Mutating a nanobody against a Bacteroidia alkyl hydroperoxide reductase subunit C

The target is an alkyl hydroperoxide reductase subunit C/thiol specific antioxidant domain-containing protein from Bacteroidia: MRTLFLILFLLITFAGSAQKPAETIPEFTFYKLDNTPFTNKNLPAGKQLFFVFFDVSCDHCHHTIKALSTHINEFEGISIYLITMDKKELLNRFFNEYGKNLVTKRNVLILQDLKNLFIKQFGPRKYPSVFLYSSSKKLIRYSDEDEHLEKFLKIVNGTDN

The binder starts as this nanobody, numbered sequentially along its chain: QVQLVESGGGLVQAGGSLRLSCAASGSIYKLFFIGWYRQAPGKQRDFLAVIDINGDTKYADSVKGRFTISRDNAKNTAYLQMNSLKVEDTAVYYCAAGGFTPDDADYWGQGTQVTVSS

Predicted complex (target, then binder):
């Protein structure tokens, strides 16, 4: 694997290896829609932490946000962070269309990645990417495929497979 | 879906300059990495330069100091400024982008010919 990685690095430019989802929550600074920072110190204690990385023009992201909105009351026990690199002016239309039930929930926060660091910090592989972290900030489950929130709901509600 | 179209190639004398453009059909600012490659006849495709969304760049040693990559998200365009061109720079030049790593480029342009005459 290292030899293949070195060969790949000589043929391809940056990074050269597939990103791996962060096993612990990395140090981050994201921004609330009022431009105030939100950092690791702002994360609540004692709760599971659910990060959703999305893009407003991504069809799979539309489906994931709509599914989360439909089932949001089943996620009340955790903190949910919806992370995007998109500009604020696109977000109102997006959430009015796909996430009507999300923007008023106290356990849901929309955060902008204004410094474009989420990809390098958390290691998502594509849009959308969903990360569930434990209350000790260790990764429980990552998904970047079609969104099967049912597996996350089972974990969040304490129901095993 | 993103389509990438290169332009600005042509014939140039050694020591001259060309500016290549890569127009994207979607918003280019959503492509985390954008890169330029070239392929001379009978040779493998070579990396030239890459730029991330934050403007951080990396260059192949063979072009460092002569080529400059940039991106303009407002115009949905990326650029390769090529100065001090040499005959060995003769190749088809490709823009590539997509994915969350440079080695996972999902989109490639059709290429534009650059010919450097002595």

Every structure and effect described here comes from computer prediction, and none is measured.

When you put K30Y, V50F and T57F into the binder, predicted affinity falls. In CDR1, K30 forms salt bridges with target D55 and D86 and a hydrogen bond to target S57, while the two CDR2 residues make no lasting contact. The variant cannot be placed reliably. Losing a positive charge beside two aspartates is a plausible cause, but the mutations are not separated. The starting design remains the template, the best design so far, on which each round builds.

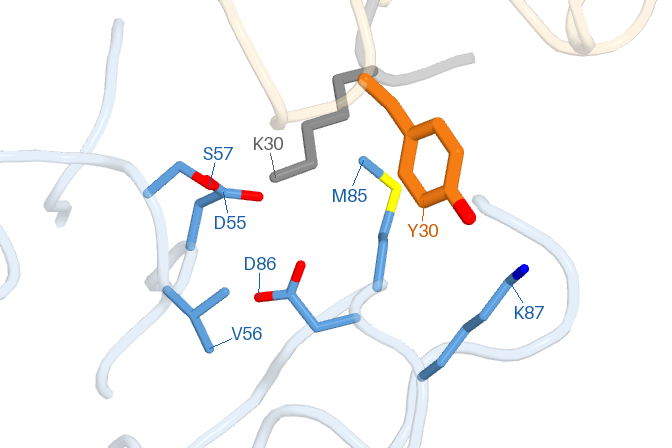
K30Y near target D55, S57 and D86, with the old side chain gray, the new one orange and target residues blue. Dashes in these pictures mark polar contacts in a single prediction; the discussion ignores those that don't recur across predictions.

A quick pass on F32D suggests that it hurts binding badly. This CDR1 phenylalanine rests against I119 and K120 in a target helix, and with aspartate no dependable pose emerges. Although an acid might seem to suit K120, the site probably needs a broad nonpolar surface. The template keeps F32.

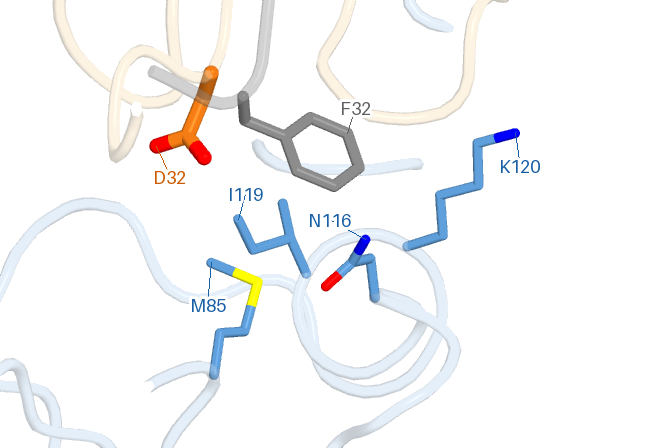
F32D beside target M85, N116, I119 and K120.

The I28S variant is set against the template, and its predicted binding is superior. The CDR1 isoleucine has no stable contact, and the serine only grazes target S57, so the contacts do little to explain the gain. I28S is carried forward.

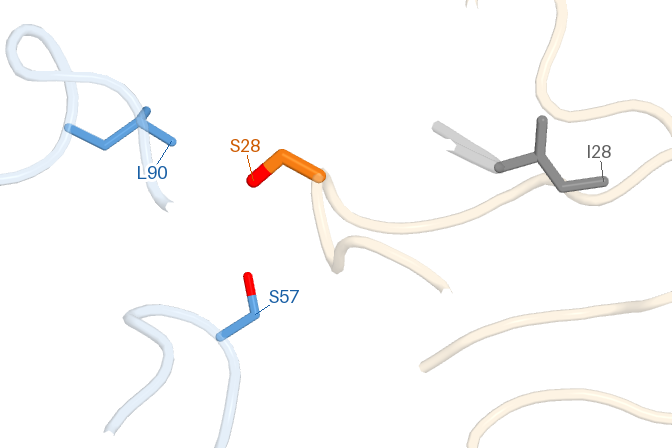
I28S near target S57 and L90, with the old binder laid onto the new pose.

With F100V, the binder's modelled hold loosens sharply. F100 in CDR3 lies against target F53, I119 and the loop from P124 to Y127, and its backbone hydrogen-bonds to target Q19. The variant has no convincing pose, perhaps because valine alone cannot fill the space the ring leaves in this template. The mutation is dropped.

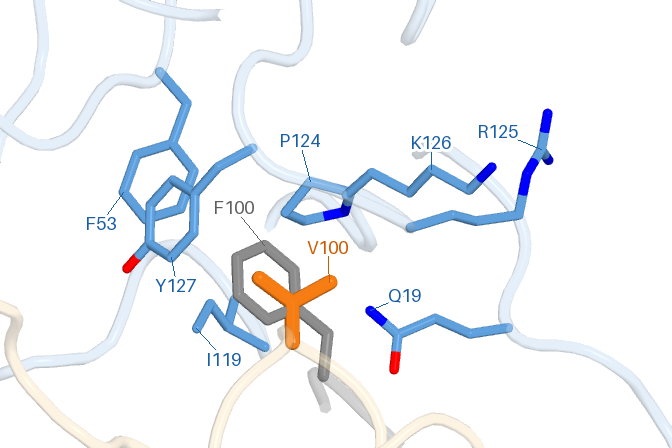
F100V among target Q19, F53, I119 and P124 to Y127.

Y29T, G99L and F100V, applied together, yield a binder predicted to be tighter. The pose shifts. In CDR1, Y29 lies on target S57, whereas T29 packs against and hydrogen-bonds to target D55. In CDR3, L99 reaches target Y127, where glycine offers no side chain. V100 gives up target F53 and Q19 but keeps I119 and the P124 to Y127 loop, and binder F33, V50 and P102 pick up target F14.

The valine that is so costly alone is thus acceptable in company, possibly because the neighboring leucine restores some nonpolar bulk. We cannot divide the credit, and all three mutations enter the template.

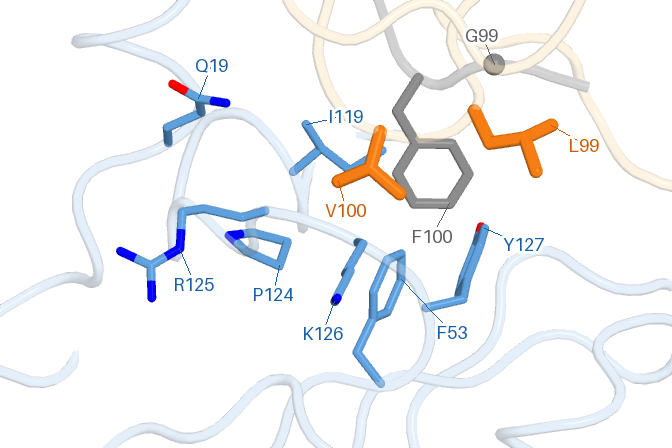
F100V and G99L near target I119 and P124 to Y127.

Against the template, D56Q likely loses on binding by a wide margin. D56 in CDR2 now forms a salt bridge with target K120, which glutamine reduces to a neutral hydrogen bond. Binder N54 gains a hydrogen bond to target N116, but those from T29 to target D55 and from K30 to target N116 disappear. The charge seems to matter, and D56 stays.

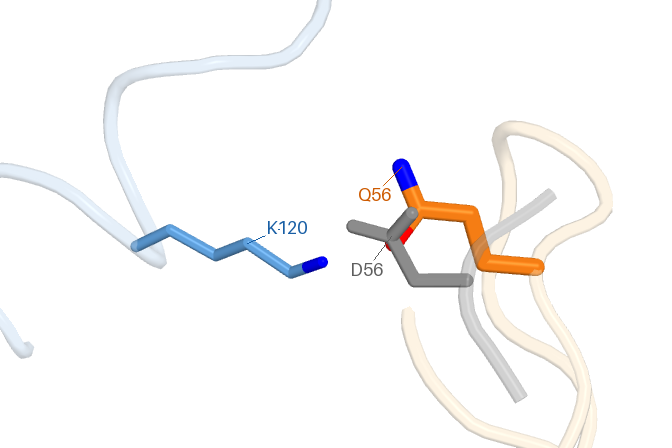
D56Q beside target K120.

When you put D56N into the binder, predicted affinity falls steeply, and the complex cannot be modelled with confidence. Asparagine has nearly the shape of aspartate but no charge, so this comparison points more directly to the salt bridge with target K120. The template is unchanged.

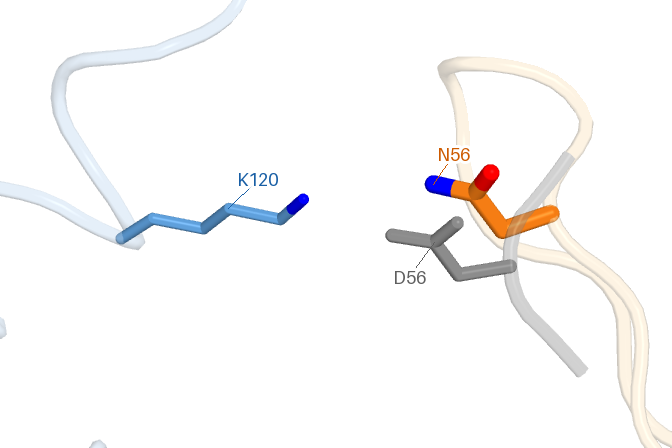
D56N and target K120.

A quick pass on I53F suggests that it hurts binding. Both side chains at this CDR2 position pack against target N116. Elsewhere, binder F33 gains target I119 while P102 loses target A15. That exchange does not clearly explain the result, though the ring finds no new partner of its own. I53 is retained.

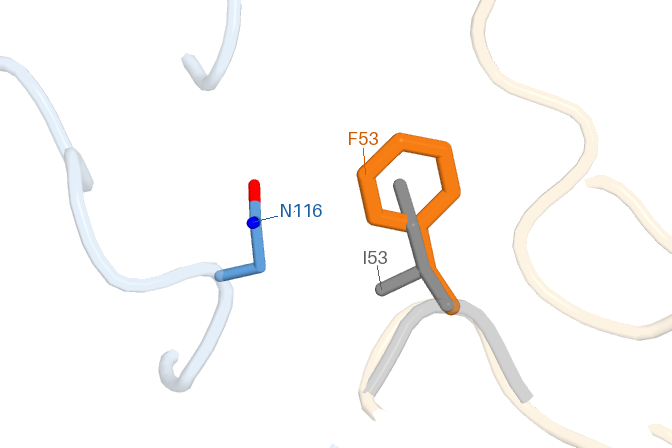
I53F next to target N116.

The variant with K30R, D52Y and D103E is set against the template, and its predicted binding is far inferior. K30 now packs on target M85 and hydrogen-bonds to its backbone and to N116. D52 in CDR2 forms a salt bridge with target K120, and D103 in CDR3 only brushes target L11, I12 and Q19. The variant's placement is uncertain. D52Y is a natural suspect as the only change of charge, but it is not isolated. None is kept.

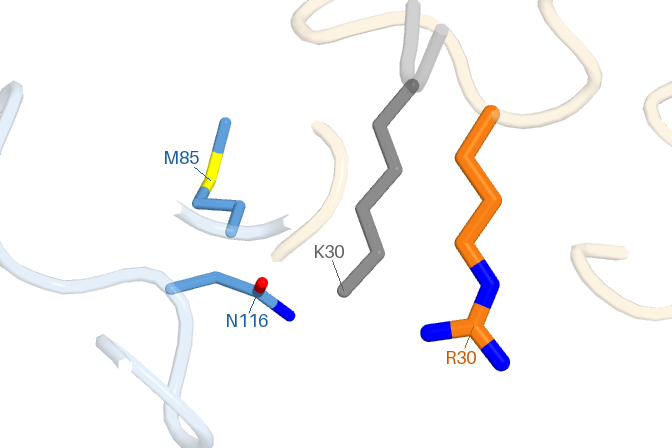
K30R near target M85 and N116, with the variant laid onto the earlier pose.

With L99Y and D103Q, the modelled hold loosens greatly, and no reliable pose is found. Tyrosine may fit poorly where L99 meets target Y127, or the charge of D103 may matter more than its faint contacts imply. Both mutations are discarded.

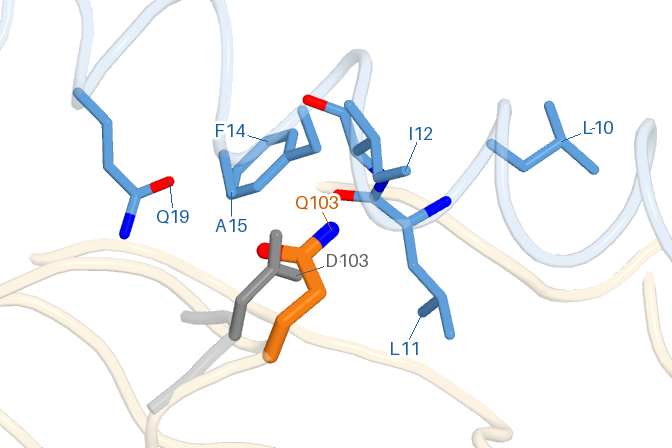
D103Q near target L11, I12 and Q19, with the variant laid onto the earlier pose.

F32R and V100L, applied together, yield a binder predicted to be much looser, again without a trustworthy pose. F32 now covers target M85, N116, I119 and K120, and V100 sits against I119 and the P124 to Y127 loop. Arginine would bring positive charge close to target K120, while leucine changes the shape of a central contact. Either could be responsible, and the template stands.

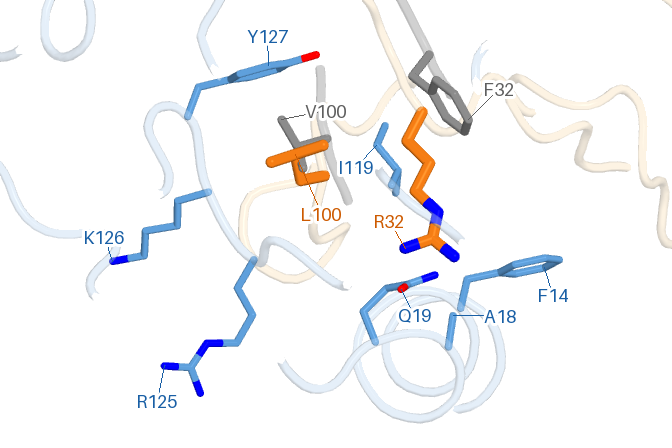
V100L and F32R, with target Q19, I119 and R125 to Y127.

Against the template, F32W likely loses heavily on binding. Tryptophan keeps the packing on target M85, I119 and K120 but loses N116, while binder T101 gains target R125. Being aromatic is apparently not enough, and the larger ring system may fit this patch poorly. F32W is set aside.

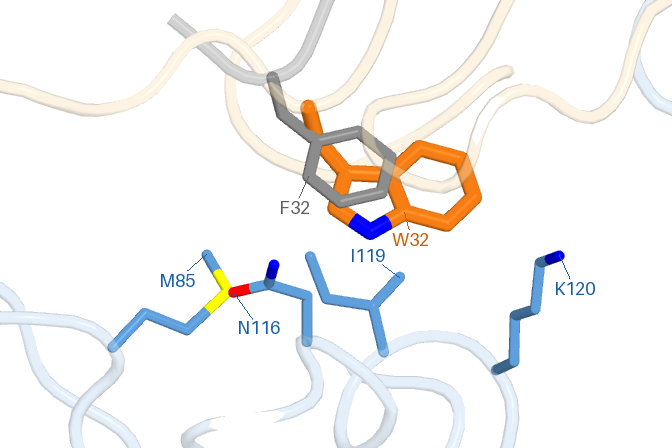
F32W among target M85, N116, I119 and K120.

When you put F32Y and G98H into the binder, predicted affinity rises. Y32 still packs on target M85, N116 and I119, and adds a hydrogen bond to the N116 backbone. Position 98 in CDR3 has no consistent target contact before or after. The pose shifts: binder N54 hydrogen-bonds to target N116 and the K115 backbone, T101 meets target R125, and binder F33, V50 and P102 leave target F14. Tyrosine offers the more visible explanation, but histidine could act by reshaping CDR3. Both join the template.

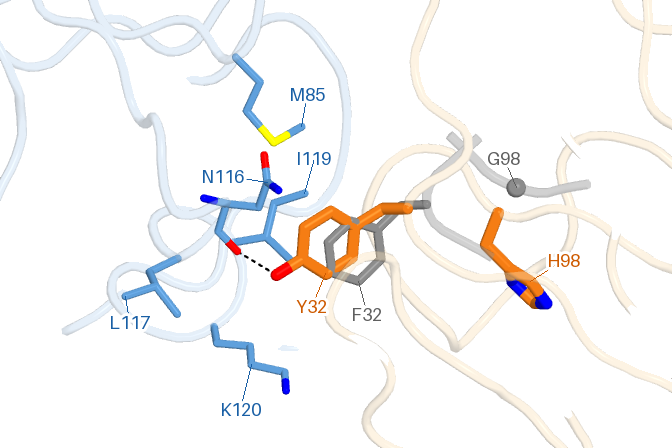
F32Y and G98H, with target M85, N116, I119 and K120.

A quick pass on T101S suggests that it helps binding. Serine at this CDR3 position packs against target R125 just as threonine does, and binder T29 gains contact with target Y127. Removing a methyl group may let the loops settle better, though the local contacts do not show why. T101S is carried forward.

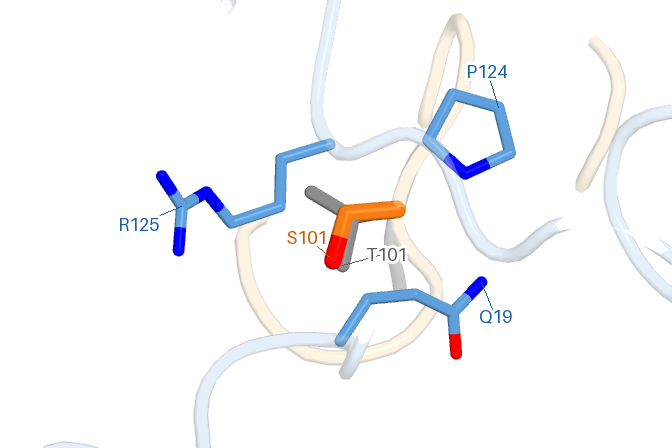
T101S near target Q19, P124 and R125.

The variant with S28Y, Y32N and P102I is set against the template, and its predicted binding is inferior. Y28 reaches target D55, S57 and C58, much more than serine touches. However, N32 keeps only I119 of the tyrosine's partners, and I102 merely skims target Q19, where proline packs. In the shifted pose, binder S27, K58 and L99 gain contacts, while T29 loses target D55 and Y127. The new contacts apparently cannot repay the lost ones, and all three mutations are dropped.

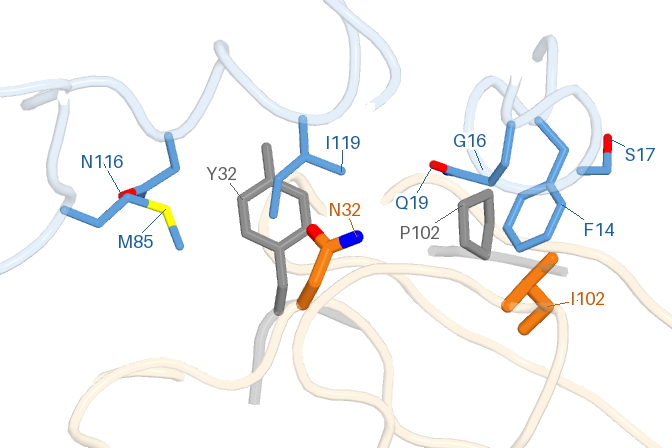
Y32N and P102I, with target Q19, M85, N116 and I119.

With D56N and L99F, the modelled hold loosens markedly. F99 packs against target Y127, which leucine now touches only lightly, and a shift in pose brings binder K58 onto target F14. Meanwhile, the salt bridge from D56 to target K120 dwindles to a glancing contact. D56N is costly alone in an earlier template, so it may account for this result without any fault in F99. Neither is kept.

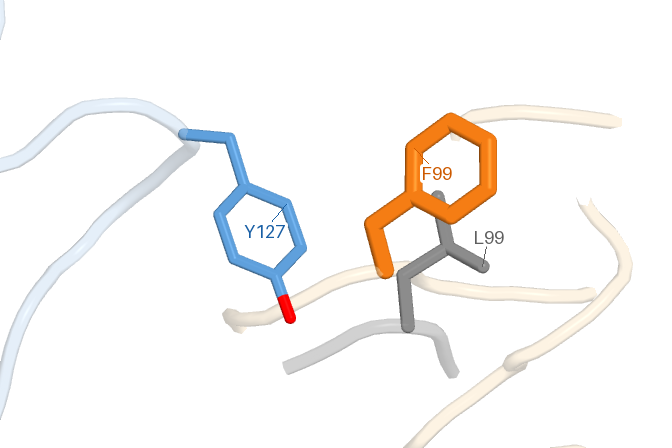
L99F beside target Y127.

The best design carries I28S, Y29T, F32Y, G98H, G99L, F100V and T101S. It has a confidently modelled interface and is predicted to bind far better than the start.

Its sequence is: QVQLVESGGGLVQAGGSLRLSCAASGSSTKLYFIGWYRQAPGKQRDFLAVIDINGDTKYADSVKGRFTISRDNAKNTAYLQMNSLKVEDTAVYYCAAHLVSPDDADYWGQGTQVTVSS

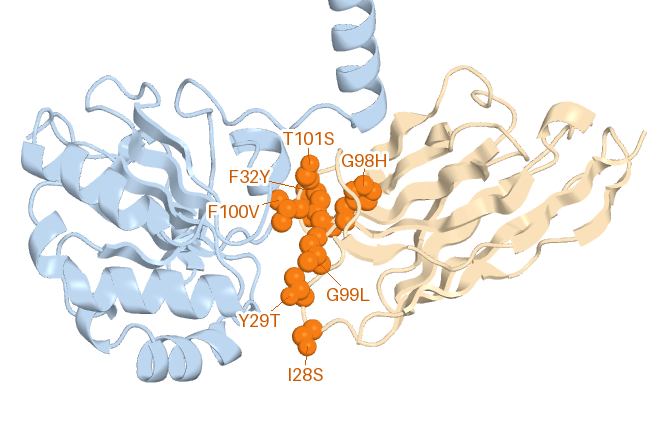
The final complex, with the target pale blue, the binder pale orange and side chains that differ from the start as orange spheres.

The predictions favor a binder that meets target K120 with acidic side chains at 52 and 56, with the evidence clearest for D56. At 32 they favor a single aromatic ring over target M85, N116, I119 and K120, with tyrosine also bonding to the N116 backbone. Nearby, binder I53 packs on target N116, N54 hydrogen-bonds to target K115 and N116, and K30 holds target M85. Small polar residues suit 28 and 29, where threonine bonds to target D55.

In CDR3, the predictions favor a nonpolar residue at 100 against target I119 and P124 to Y127, with valine succeeding only alongside T29 and L99. Serine at 101 suits target R125, while P102 and D103 meet target Q19. They argue against neutralizing D56, putting a charge or tryptophan at 32, enlarging I53 to phenylalanine, or shrinking F100 on its own.